Engineer: The target is the RNase H type-1 domain of the feline foamy virus Pro-Pol polyprotein: SNFQHIFYTDGSAITSPTKEGHLNAGMGIVYFINKDGNLQKQQEWSISLGNHTAQFAEIAAFEFALKKCLPLGGNILVVTDSNYVAKAYNEELDVWASNGFVNNRKKPLKHISKWKSVADLKRLRPDVVVTHEPGHQKLDSSPHAYGNNLADQLATQASF

The starting design is a 67-residue minibinder: EEEEEISLEDLYLYIYYVYLLPDPSSSSSSSQNLLFPALLKNPLFLRLAYRDFREFRRERRRERRRQ

This is the structural model for those sequences.
């Protein structure tokens, strides 16, 4: 498909150097517009999340991008380097919404508040396409390498 | 403890910061948010945004107490 809007998202966490037992999490998001195959960066975000896991940060970055998608006109692609997030959104989320957001053992999902929010966002804007691209790719190996690498840098910067 | 009052102005400021792309001062960026007026009239969106805003305010209170 031809996408007019493309978001790249990533989350990160490191062990806190100052608070024992804590993590420092951060998220990175980059927004591009596609003008006739030419991707033009429009905005980037590097946002600290505090004491959270990297998995939480991955979901938070993705949620942030989905919120920005709601008012946009045109076709939208969101690219994540988290296979967990992409698989959850594309393959698991509708099932979770139908079963009360429980795992296979009938226990509430980890990060259930985030997944409930994401499900509402999907209901409001179901035409957003979500794909997975592995991080740290060489710049000429994928058209998404630059955006993914930048989102990773932004998430890492926010985690310090 | 619950918030005593939530103003509509604060909710719309939150919506602007969270859901709208930054100020399109250049003419080329003004077309990105074409559906924003329709979104503001969507009751499902407004319920989501209100819930989201309340959770944002609760989390900010928790952060202040930790400091």
């Amino acid at each position: 498909s031809n996408f007019q809007h493309i978001f790249y998202t990533d989350g990160s966490a490191i062990t806190s150097p100052t608070k024992e037992g804590h993590l420092n999490a951060g998220m990175g998001i980059v927004y591009f517009i596609n003008k006739d195959g030419n991707l033009q960066k429009q905005q980037e975000w590097s946002i600290s999340l505090g004491n959270h896991t990297a998995q939480f940060a991955e979901i938070a970055a993705f949620e942030f991008a989905l919120k920005k998608c709601l008012p946009l006109g045109g076709n939208i692609l969101v690219v994540t380097d988290s296979n967990y997030v992409a698989k959850a959104y594309n393959e698991e989320l509708d099932v979770w919404a139908s079963n009360g957001f429980v795992n296979n053992r009938k226990k509430p999902l980890k990060h259930i508040s985030k997944w409930k929010s994401v499900a509402d966002l999907k209901r409001l804007r179901p035409d957003v396409v979500v794909t997975h691209e592995p991080g740290h790719q060489k710049l000429d190996s994928s058209p998404h390498a630059y955006g993914n690498n930048l989102a990773d840098q932004l998430a890492t910067q926010a985690s310090f | 403890e619950e918030e005593e009052e939530i103003s509509l102005e604060d909710l719309y400021l939150y919506i602007y910061y969270v859901y709208l792309l930054p100020d399109p001062s250049s003419s080329s960026s003004s077309s990105q948010n074409l559906l924003f007026p329709a979104l503001l009239k969507n009751p499902l969106f407004l319920r989501l945004a209100y819930r989201d805003f309340r959770e944002f305010r609760r989390e900010r209170r928790r952060e202040r107490r930790r400091q």

Where does it sit?

Analyst: Around the target's Lys67 to Gly73, where a helix runs into a loop. Binder Leu21 reaches target strand residues Tyr31 and Trp45, while the binder's fourth helix lies against target Asp120 to Leu124. Every structure and outcome here is computed, not measured.

Engineer: Is L21P/D52S an improvement or a regression over the start, our first reference?

Analyst: A large predicted regression. In its binder loop, proline keeps Leu21's contacts with target Lys68 and Leu72 but loses Tyr31 and Trp45. In the fourth helix, serine replaces Asp52's salt bridge to target Lys67 with a hydrogen bond. Either loss could matter.

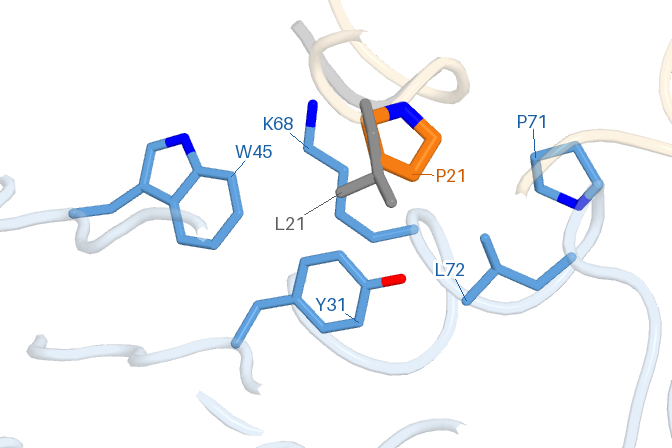
L21P, old side chain gray and new orange, with target Tyr31, Trp45, Lys68 and Leu72 in blue. Only one of the repeated predictions is pictured each time, with dashes for its possible hydrogen bonds; the discussion ignores those that don't recur across predictions.

Engineer: Does binding get worse or better with Q32F/L44F?

Analyst: Most likely neither, by prediction. In the second helix, Phe32 keeps target Tyr31 and gains Ile33, but loses His5 and a backbone bond to Gly73. In the fourth, Phe44 adds target Asp120 to Arg123 and Leu124. Together, the rings bring no net benefit.

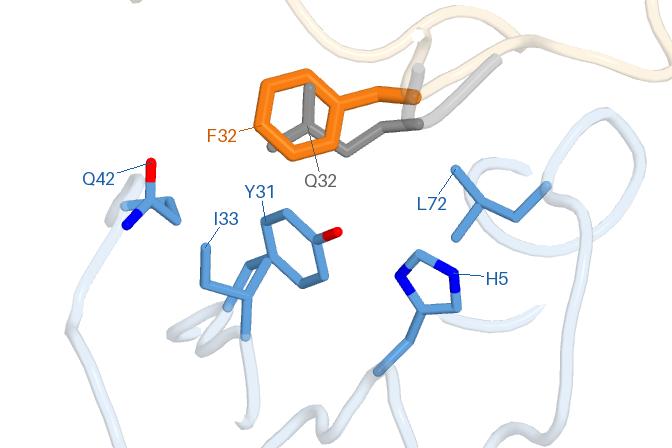
Q32F with target His5, Tyr31 and Ile33.

Engineer: Is binding preserved with L35F?

Analyst: Yes, essentially preserved in the model. Both third-helix residues bond to target Pro71 through the backbone and rest against Pro71, Leu72 and Gly73, suggesting room for a larger hydrophobic group.

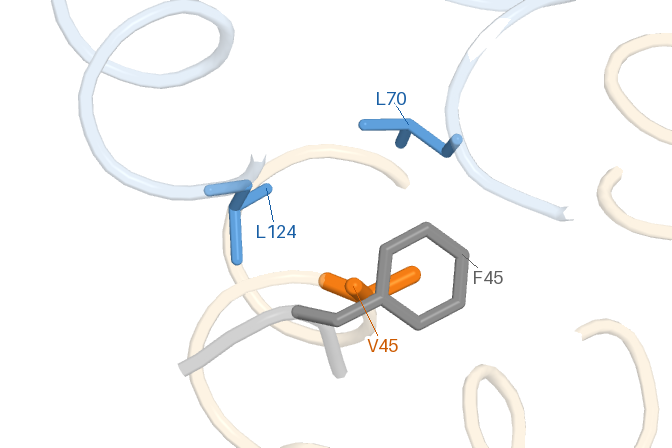
L35F with target Pro71, Leu72 and Gly73.

Engineer: Is L20E/F45V an improvement or a regression?

Analyst: A large computed regression. In the reference, loop residue Leu20 makes a backbone hydrogen bond to target Lys68, and fourth-helix Phe45 covers target Leu70 and Leu124. The variant cannot be placed reliably, so its contacts are unknown. Valine may underfill that hydrophobic patch, or the new charge may be at fault.

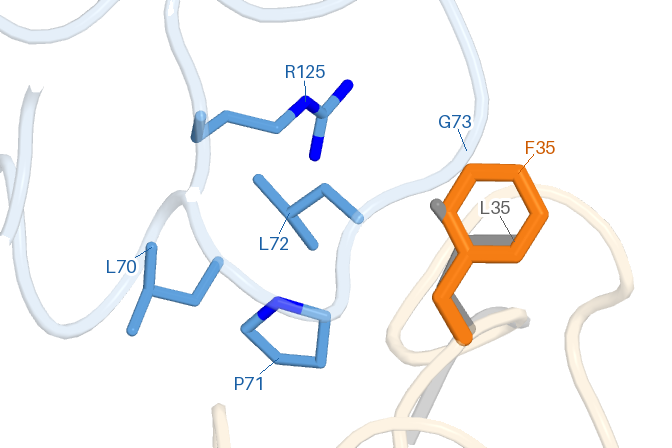
F45V with target Leu70 and Leu124.

Engineer: Is binding worse or better with N33R/L34A?

Analyst: Predicted to be better, and this becomes the reference. In this binder loop, Arg33 only grazes target Pro71, where asparagine sits snugly. Ala34 keeps the backbone bond to Pro71 but gives up leucine's contact with Gly73. Target Gly73's backbone bond shifts from binder Gln32 to Ser31. These contacts don't clearly explain the gain.

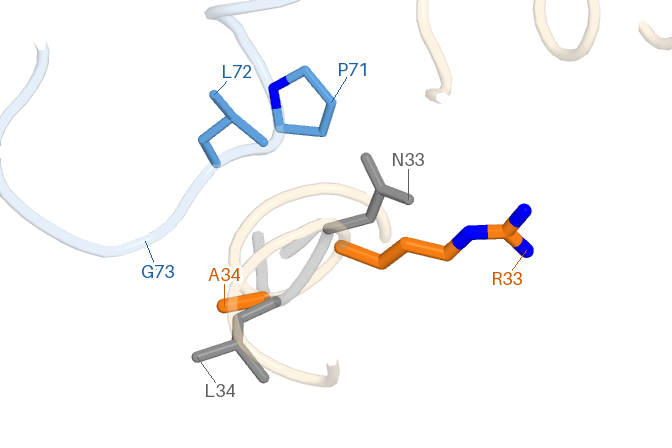
N33R/L34A with target Pro71, Leu72 and Gly73.

Engineer: Does V18Q/Q32I preserve binding?

Analyst: No, predicted binding is reduced. In the first helix, Gln18 keeps the backbone bond to target Lys68 but loses valine's contact with Lys67. Ile32 merely brushes the target, whereas Gln32 leans on its Leu72, and binder Ser31 loses its backbone bond. Neither substitution is isolated.

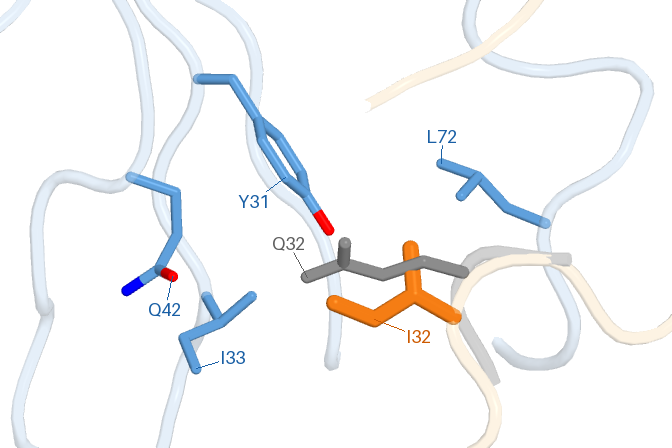
Q32I with target Tyr31, Ile33 and Leu72.

Engineer: Is L8P an improvement or a regression?

Analyst: Neither; it is modelled on par. Proline often disrupts helices, but this first-helix position has no lasting target contact with either residue, which may explain the tolerance.

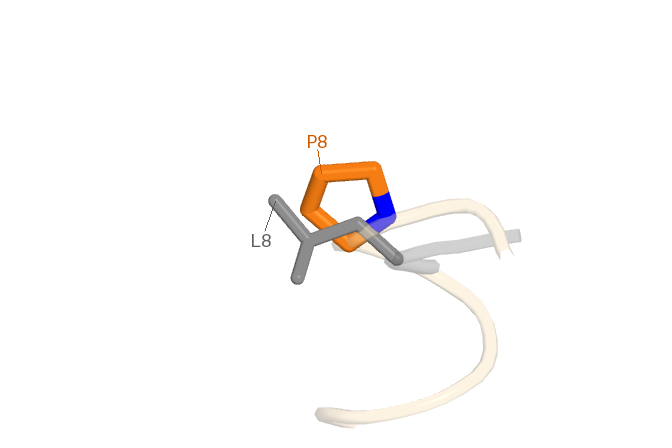
L8P, with no target residue close enough to draw.

Engineer: Does R33L/R51N make binding worse or better?

Analyst: Far worse, the prediction says. Position 33 still only grazes target Pro71, but fourth-helix Asn51 loses arginine's salt bridge to target Asp120 and finds no steady partner. That lost charge pair is the likelier cause, though binder Ala34's backbone bond also goes.

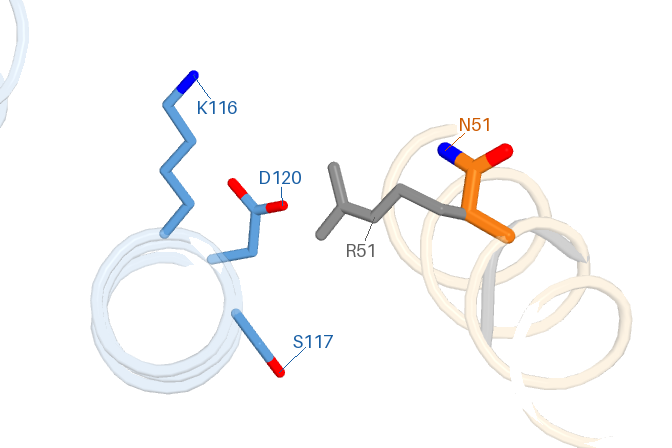
R51N with target Lys116, Ser117 and Asp120.

Engineer: Is binding preserved with S31L?

Analyst: No, it is expected to drop. This second-helix residue trades its backbone bond with target Gly73 for packing, and binder Ala34 and Leu35 lose their bonds to target Pro71. A greasy side chain may suit this spot poorly.

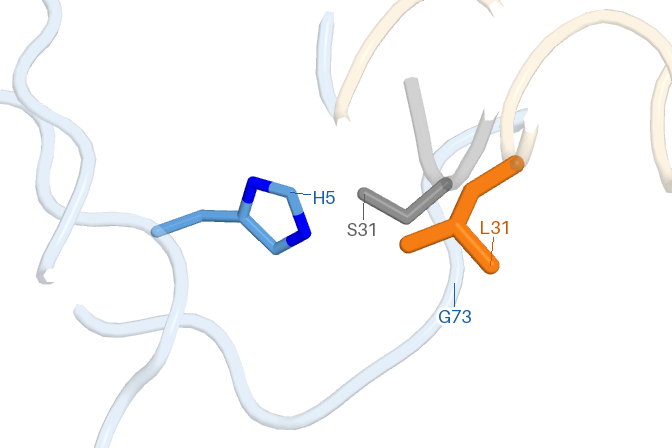
S31L with target His5 and Gly73.

Engineer: Is Y19D/D52W an improvement or a regression?

Analyst: A large predicted regression. First-helix Asp19 forms a salt bridge with target Lys67 but gives up tyrosine's packing against Lys67 and Leu70. Trp52 loses aspartate's bridge, instead touching target Lys67 and Leu121 and hydrogen bonding to Ser117. Binder Tyr17 and Val18 also release target Lys68. The new contacts apparently cannot replace the old.

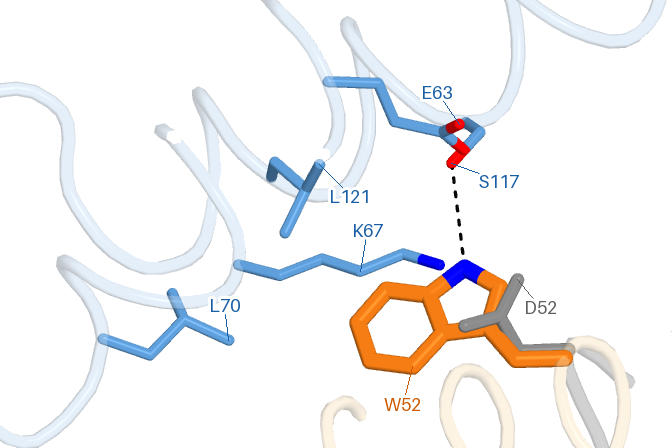
D52W with target Lys67, Ser117 and Leu121.

Engineer: Worse or better with P22N/S31E?

Analyst: Most likely neither, as modelled. Loop residue Asn22 exchanges proline's packing against target Gln43 for a backbone hydrogen bond to it. Glu31 keeps serine's bond with target Gly73, which uses only main-chain atoms.

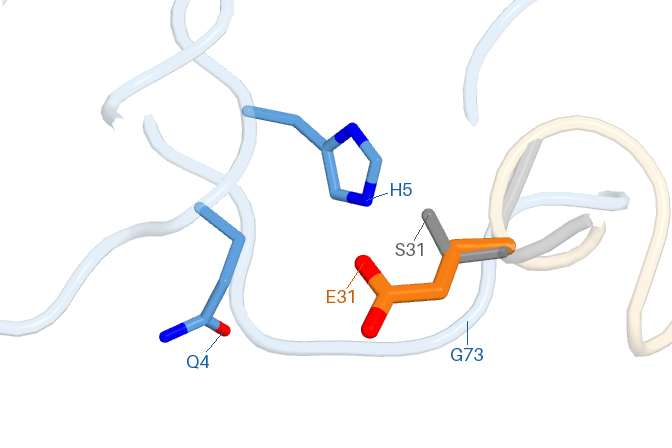
S31E with target Gln4, His5 and Gly73.

Engineer: Does Y17W/L35I preserve binding?

Analyst: Yes, predicted binding is essentially preserved. First-helix Trp17 retains the backbone bond to target Lys68. Ile35 still lies against target Pro71 and Leu72, although it and binder Ala34 lose their backbone bonds to Pro71.

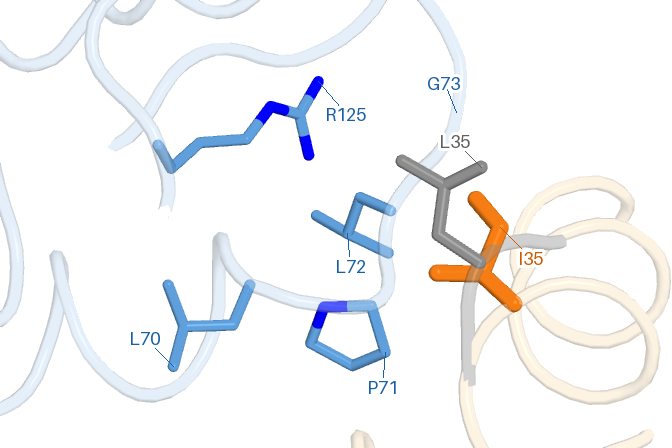
L35I with target Pro71, Leu72 and Gly73.

Engineer: Is V18A an improvement or a regression?

Analyst: A slight computed improvement, making it the reference. Alanine keeps the backbone bond to target Lys68 and sheds valine's contact with Lys67. Glutamine does the same, so contacts don't explain the gain. Alanine's small size and preference for helices may help.

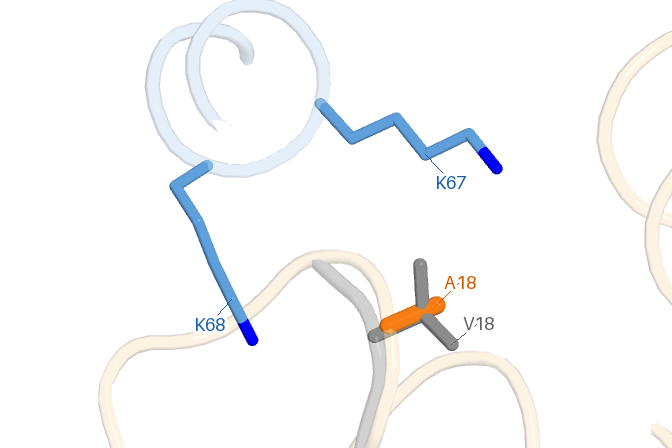
V18A with target Lys67 and Lys68.

Engineer: Does binding get worse or better with S31Q/N42V?

Analyst: Neither is expected. Gln31 swaps the backbone bond with target Gly73 for a hydrogen bond to His5, while loop position 42 skims target Leu124 either way. Both backbone bonds to target Pro71 vanish, as in the S31L round, so their loss alone probably doesn't explain that setback.

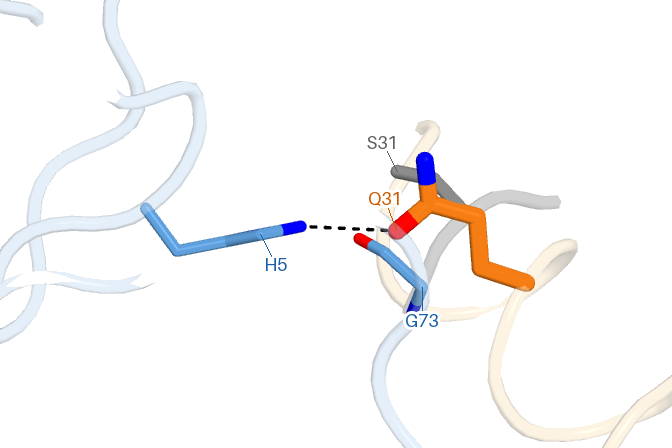
S31Q with target His5 and Gly73.

Engineer: Is binding preserved with E63Q/R66E?

Analyst: Preserved and improved in the prediction, giving a new reference. Neither original fourth-helix residue holds a steady target contact. Now Gln63 hydrogen bonds to target Leu49's backbone, and Glu66 makes a backbone hydrogen bond to target Lys19. Binder Asp52 also gains packing against target Lys67. The pair plausibly anchors the helix's far end.

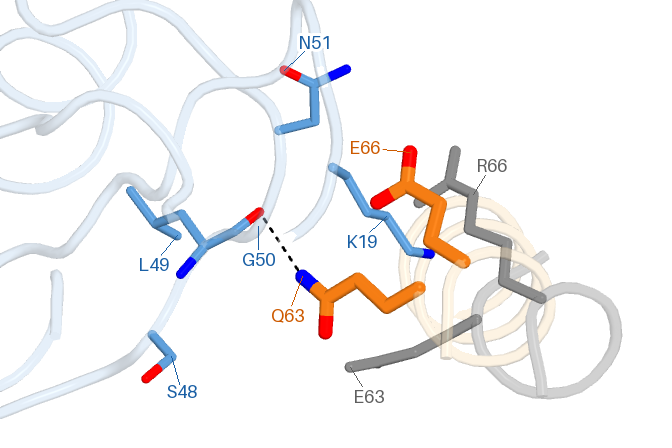
E63Q/R66E with target Lys19, Ser48 and Leu49.

Engineer: Which design is best overall?

Analyst: The one carrying V18A/N33R/L34A/E63Q/R66E, predicted to bind far better than the start: EEEEEISLEDLYLYIYYAYLLPDPSSSSSSSQRALFPALLKNPLFLRLAYRDFREFRRERRRQRREQ

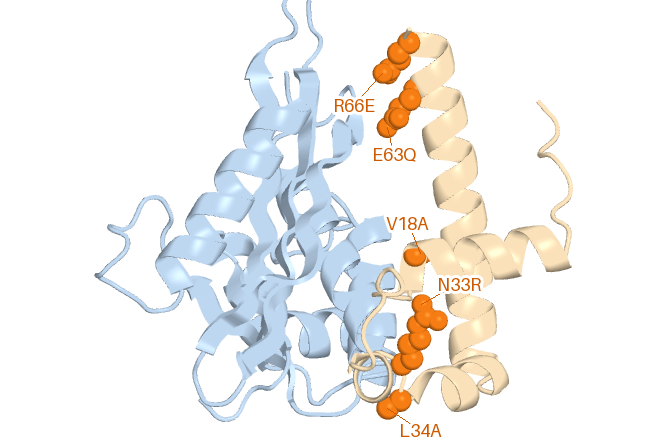
The final complex, target pale blue and binder pale orange, with side chains that differ from the start as orange spheres.

Engineer: What does this target want from a binder?

Analyst: The predictions favor substantial hydrophobic side chains: binder Leu21 against target Tyr31 and Trp45, Tyr19 against target Leu70, and Phe45 across target Leu70 and Leu124. They also favor two charge pairs, binder Arg51 with target Asp120 and binder Asp52 with target Lys67. Avoid shrinking those hydrophobic residues or removing those charges, bearing in mind that the evidence comes from paired substitutions.

Binder positions 17, 18 and 20 hold target Lys68 through backbone bonds, with alanine slightly preferred at 18. Along the target's Pro71 loop, binder position 35 accepts leucine, isoleucine or phenylalanine, position 31 fares better polar than as leucine, and Arg33 with Ala34 is favored. So is Gln63 with Glu66, extending the interface to target Leu49 and Lys19.